The target is a DUF3862 domain-containing protein from the Bacillus cereus group.

Target sequence: MTKAEFEQIQNDMTYEEVVQIIGSEGKLTSESTVADYTTKLYTWKCEGGLGANANITFQNNRVQSKTQFGLE

Starting binder: MTEEELIELFREEFKDPLLEEKLADPELQAFFRAILTSPTAFRAATQRVMTKFRDQINQLEEAGESEEEIARRRKFLVNLITIGTVMQKALN

In silico complex, binder last:
Amino acid sequence: MTKAEFEQIQNDMTYEEVVQIIGSEGKLTSESTVADYTTKLYTWKCEGGLGANANITFQNNRVQSKTQFGLE
Amino acid sequence: MTEEELIELFREEFKDPLLEEKLADPELQAFFRAILTSPTAFRAATQRVMTKFRDQINQLEEAGESEEEIARRRKFLVNLITIGTVMQKALN
Repeated sequence: MTKAEFEQIQNDMTYEEVVQIIGSEGKLTSESTVADYTTKLYTWKCEGGLGANANITFQNNRVQSKTQFGLE
Repeated sequence: MTEEELIELFREEFKDPLLEEKLADPELQAFFRAILTSPTAFRAATQRVMTKFRDQINQLEEAGESEEEIARRRKFLVNLITIGTVMQKALN
């Protein structure tokens, strides 16, 4: 994932829409379900500094939050 | 509902000692206040908590912490924001 791709990701986008922007699937690194809400944490390797990555949470298949480290 | 009552509900649902460790963090305190405020405040506070605690997890990975412990901390974070969503929806 590039910095430009990360910046295009918006709240409430579906996982499928995010994959179309990035061009690849994320790695599911954690998941939780409480009542009717499921939150999935996906991680992408990113272009940039050593170990650059991004974490995107999806709640009921829609972007809840996004974070990054080392993107250039 | 008061912030203290909300925190007690999280204690009952979470049952994870990591919650007590993180309660001293101002970003988690702000997260609880945001649940009581609005959906917009909650989303912003969630973003800040994700950034802060993800950075802490990265530091532990760099320090050589076990994959099992890293996975446990990721699970805590995902549980936190999931329970937060349930509580925010119930209150608003």

Every structure and binding outcome here comes from prediction, and none has been measured.

The first mutant makes the binder substitutions Arg54Lys and Ile83Phe, and it scores above the starting design. On helix 4, Arg54 lay against the target's Asn55 and Gln68, whereas lysine leaves Gln68 and hydrogen-bonds to Asn55. On helix 5, Phe83 only grazes the target's Val34, which the isoleucine rested on, but the binder's Phe14 now meets that valine. Either substitution could account for the gain, and both go into the template, the design on which further mutants are built.

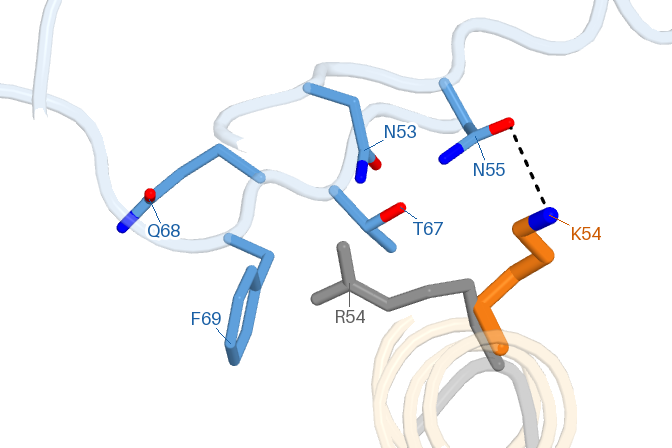
Arg54Lys near the target's Asn55 and Gln68, with the old side chain gray, the new one orange and target residues blue. The close-ups each come from a single predicted structure, whose polar contacts are dashed; the text counts only contacts that most of the models share.

Arg43Ala with Ile81Gln is predicted to be very harmful. No reliable bound arrangement emerges, so only the old contacts offer clues. Arg43 hardly reached the target's Asn11 and Asp12, while Ile81 sat against its strand residues Thr39 and Thr57. Replacing a hydrophobic side chain with an amide at these threonines is the likelier problem.

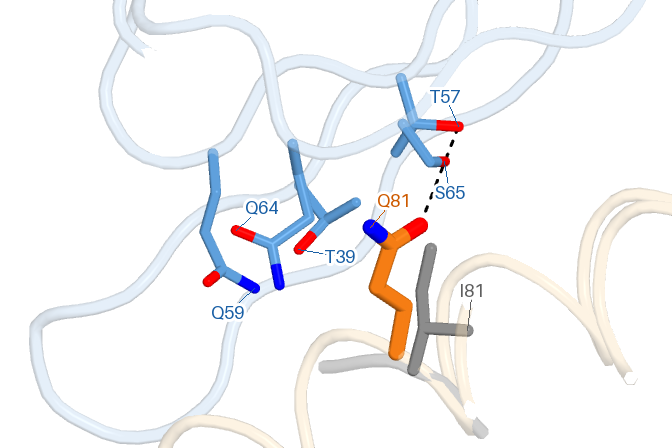
Ile81Gln beside the target's Thr39 and Thr57.

The mutant carrying Thr46Leu and Asn79Ser scores far below the template. Local contacts do little to explain this: Leu46 skims the target's Gln64 and Ser65 as threonine did, and Ser79 keeps the hydrogen bond to its Ser32. Elsewhere, the binder's Ile81 comes away from both target threonines, which suggests that helix 5 sits differently.

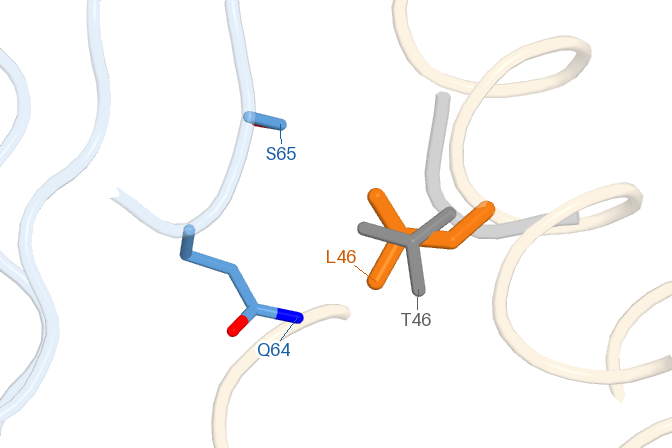
Thr46Leu next to the target's Gln64 and Ser65.

For Ile81Asn with Thr82Ala, the predicted effect is strongly negative. Asn81 stays on the target's Thr39 and hydrogen-bonds to Gln64, but gives up Thr57. Ala82 still touches the target's Val34, yet loses Tyr37 and, having no hydroxyl, bonds to Thr39 through its backbone. The new polar contacts seem a poor exchange for the lost packing.

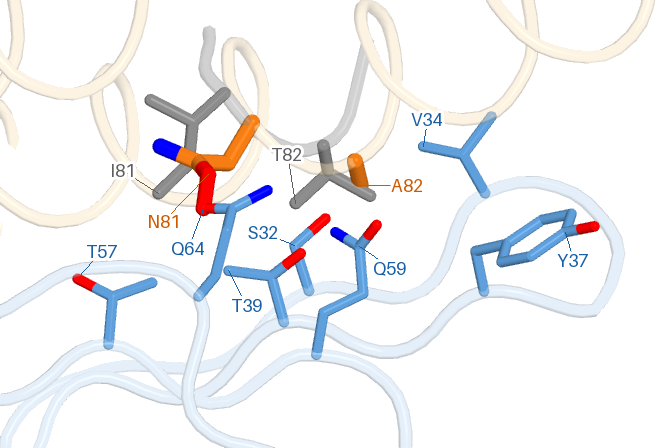
Ile81Asn and Thr82Ala among the target's Val34, Tyr37, Thr39 and Thr57.

Combining Gln47Ser and Thr82His gives a much poorer predicted binder, one that cannot be placed on the target with confidence. In the template, Gln47 hydrogen-bonds to the backbone of the target's Lys66, and Thr82 fits among its Val34, Tyr37 and Thr39. Serine may be too short for the first role, and histidine too bulky for the second.

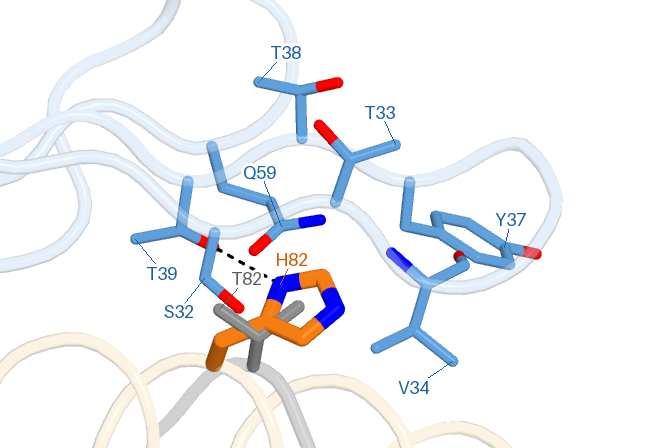
Thr82His with the target's Val34, Tyr37 and Thr39.

Phe14Leu plus Val78His is predicted to be highly deleterious. Here too the modelled complex is too uncertain to read. Phe14 had touched the target's Val34, and Val78 had nestled against its Ser30, Glu31, Ser32 and Leu41. A polar ring may not fit where a compact valine lies so close to the strands.

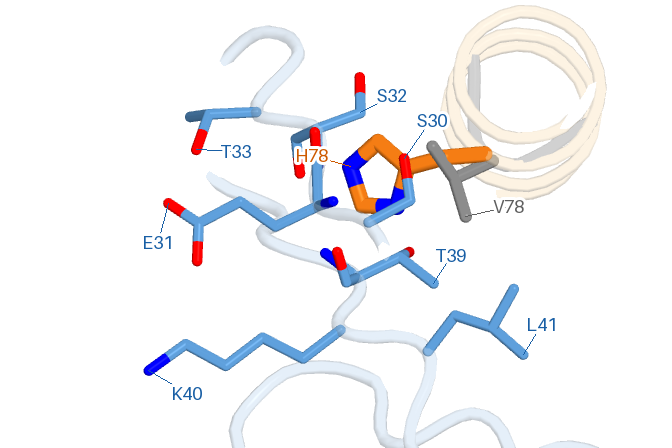
Val78His, laid onto the template's pose, by the target's Ser30, Glu31, Ser32 and Leu41.

With Lys75Gln and Val86Gln, the binder scores far below the template. Gln75 preserves the hydrogen bond to the backbone of the target's Glu31, and Gln86 meets the same target residues as valine did: Val34, Ala35 and Tyr37. The contacts give no clear cause, though this largely nonpolar patch may suit an amide poorly.

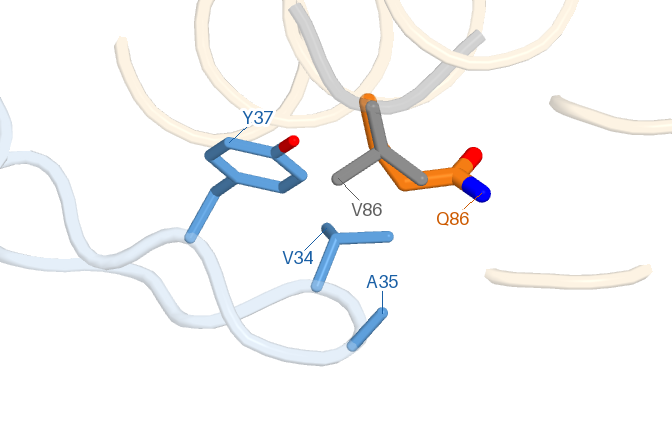
Val86Gln against the target's Val34, Ala35 and Tyr37.

Met50Phe and Thr85His together have a strongly negative predicted effect. Methionine rested on the target's Thr57, while phenylalanine also spreads over Leu41, Asn55 and Ser65 through Thr67. His85 retains threonine's hydrogen bonds to the target's Gln59 and Gln64. Meanwhile, the binder's Lys54 loses its bond to Asn55. The two rings may crowd the interface, so touching more of the target need not mean fitting it better.

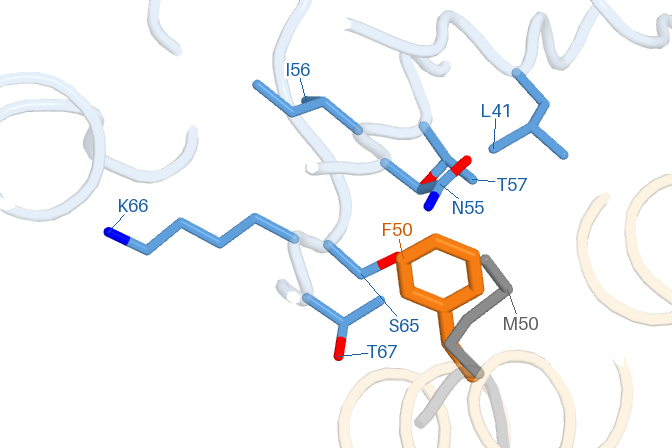
Met50Phe amid the target's Leu41, Asn55, Thr57 and Thr67.

Met50Ser with Lys54Leu is predicted to be beneficial. The small Ser50 gives up the target's Thr57 and only brushes Ser65 and Thr67. Leu54 cannot hydrogen-bond to the target's Asn55 as lysine did, but stays against it and adds Phe69, a natural partner for a hydrophobic side chain. Nearby, the binder's Thr51 gains a hydrogen bond to Thr67. The leucine contact is a plausible but unproven source of the gain, and both substitutions enter the template.

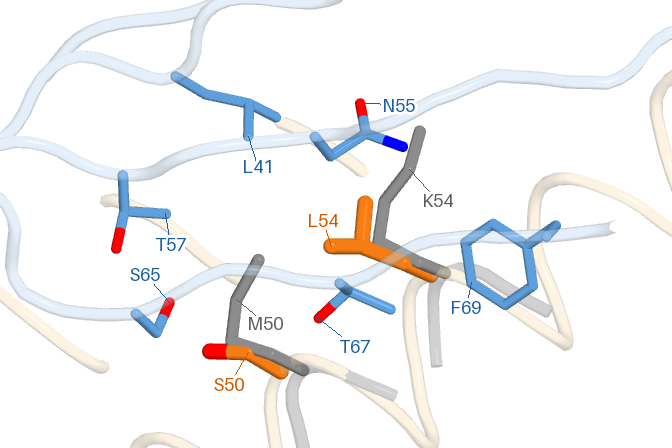
Met50Ser and Lys54Leu facing the target's Asn55, Thr57, Thr67 and Phe69.

Pairing Thr46Ser with Leu54Tyr yields a poorer predicted binder than this new template. Ser46 hydrogen-bonds to the target's Gln64, which threonine simply leaned on. Tyr54 keeps the target's Asn55 but trades Phe69 for Leu41 and Thr67, and the binder's Thr51 loses its hold on Thr67. The ring may be displacing a useful neighbor.

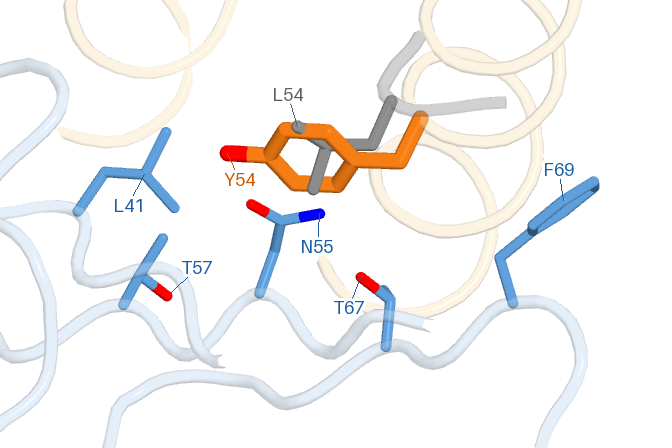
Leu54Tyr near the target's Leu41, Asn55, Thr67 and Phe69.

Leu54Phe with Lys89Asp is predicted to be neutral, and the template stays as it is. Phe54 makes the same trade as tyrosine, again separating the binder's Thr51 from the target's Thr67. Asp89 remains against the target's Tyr37, like lysine, and adds a hydrogen bond to it. Either a ring without a hydroxyl is tolerable at position 54, or the new bond may offset its cost.

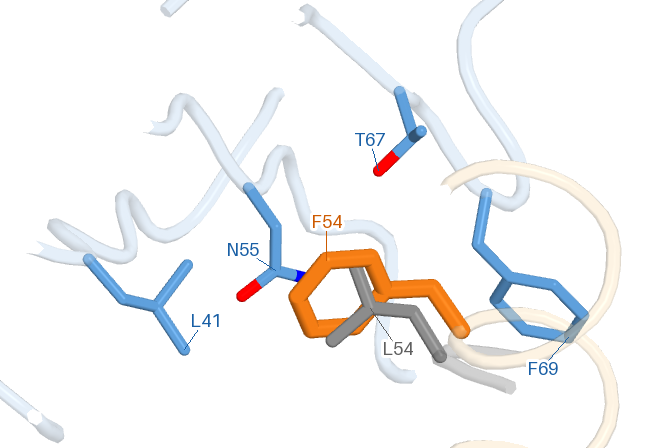
Leu54Phe alongside the target's Leu41, Asn55, Thr67 and Phe69.

The combination of Gln47Glu and Leu54Tyr scores below the template. Gln47 hydrogen-bonded to the target's Thr67 and the backbone of Lys66, but glutamate makes no lasting contact, perhaps because it lacks the amide's hydrogen-bond donor. Tyr54 again leaves the target's Phe69 for Leu41 and Thr67. Tyrosine is common to two poorer mutants, though each had a second substitution that could be responsible.

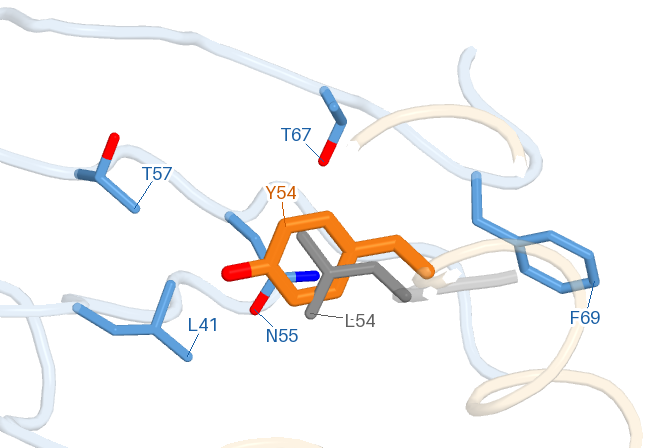
Leu54Tyr shown with the target's Leu41, Asn55, Thr67 and Phe69.

Phe14Ile together with Ser50Met is predicted to be helpful. Ile14 keeps the contact with the target's Val34, and the returning methionine reaches its Thr57, as serine did not. The binder's Val78 and Val86 also regain the target's Leu41 and Ala35, respectively, although its Arg43 lets go of Asn11 and Asp12. Fuller nonpolar packing may outweigh those polar contacts. This mutant becomes the template.

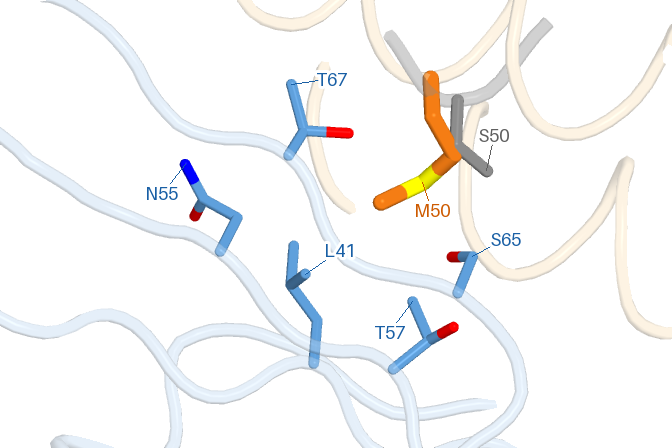
Ser50Met opposite the target's Thr57, Ser65 and Thr67.

The predicted effect of Val78Asn with Val86Phe is negative. Asn78 adds hydrogen bonds to the target's Ser32 and the backbone of Thr39, but loses valine's contact with Leu41. Phe86 covers the same patch as before, while the binder's Ile14 parts from the target's Val34. The new bonds may not repay the cost of stripping water from an amide.

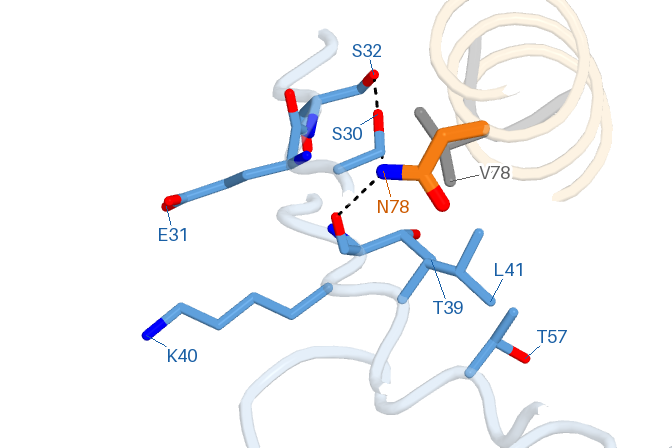
Val78Asn beside the target's Ser32, Thr39 and Leu41.

Val78Leu and Thr85Val make a poorer predicted binder. Leu78 holds most of valine's contacts but loses the target's Ser32. Val85 is close to threonine in shape and still lies on the target's Tyr37, but it cannot hydrogen-bond to Gln59. The missing hydroxyl, the altered fit at position 78, or both could be the cause.

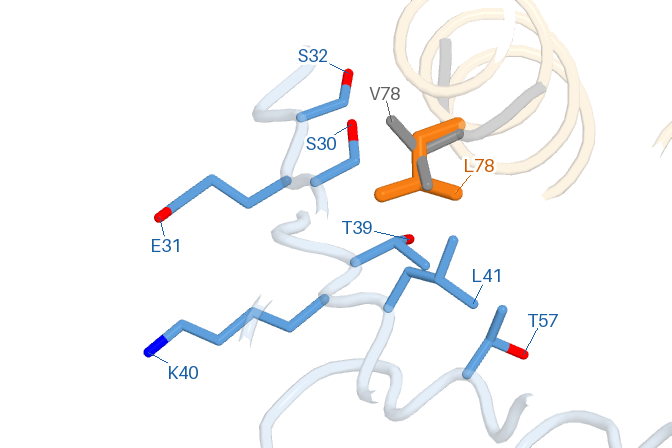
Val78Leu among the target's Ser30, Ser32, Thr39 and Leu41.

Asn58Phe plus Thr82Leu is predicted to be harmful. Binder position 58 stays at the fringe of the interface with either side chain. Leu82 extends to the target's Ser32 and Thr33 but forfeits threonine's hydrogen bond to Thr39, and the binder's Ile14 and Thr85 slip off Val34 and Tyr37, respectively. The larger residue may be wedging its neighbors away.

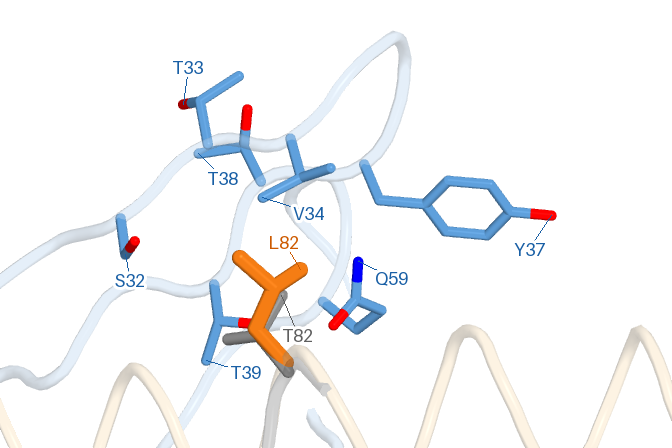
Thr82Leu against the target's Ser32, Thr33, Val34, Tyr37 and Thr39.

The best design overall carries Phe14Ile, Arg54Leu and Ile83Phe, with Met50 as it was at the start. It is a far better predicted binder than the starting design.

Its sequence: MTEEELIELFREEIKDPLLEEKLADPELQAFFRAILTSPTAFRAATQRVMTKFLDQINQLEEAGESEEEIARRRKFLVNLITFGTVMQKALN

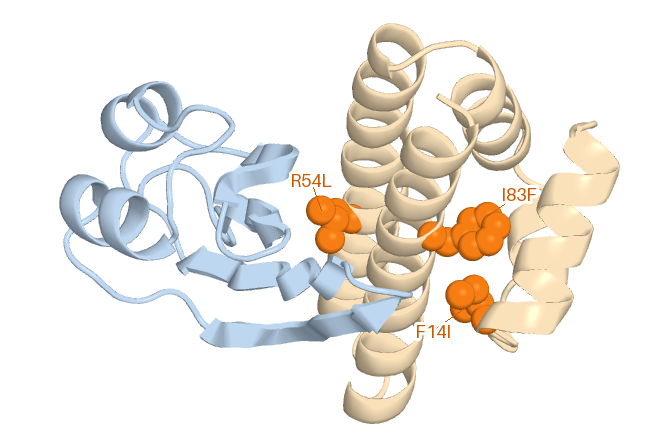
The whole final complex, with the target pale blue, the binder pale orange and the side chains that differ from the start as orange spheres.

The predictions favor a binder that lays helices 4 and 5 across the target's strands, mostly through side chains of modest size. Because substitutions came in pairs, the preference at any one position is an inference. On helix 5, the favored residues are aliphatic at Val78, Ile81 and Val86, which between them cover the target's Leu41, Thr39, Thr57, Val34 and Tyr37. The binder's Thr82 and Thr85 combine a compact shape with hydrogen bonds to the target's Thr39 and Gln59.

On helix 4, the predictions favor an amide at Gln47 for the target's Lys66 backbone and Thr67, a flexible Met50 over its Thr57, and a hydrophobic Leu54 reaching its Asn55 and Phe69. From helix 1, Ile14 adds nonpolar cover for the target's Val34. They disfavor mutants with polar residues at binder positions 78, 81 or 86, replacements for Gln47, Thr82 or Thr85, phenylalanine at 50, or tyrosine at 54. Extra bulk and extra hydrogen bonds appear to count for less than keeping this close fit.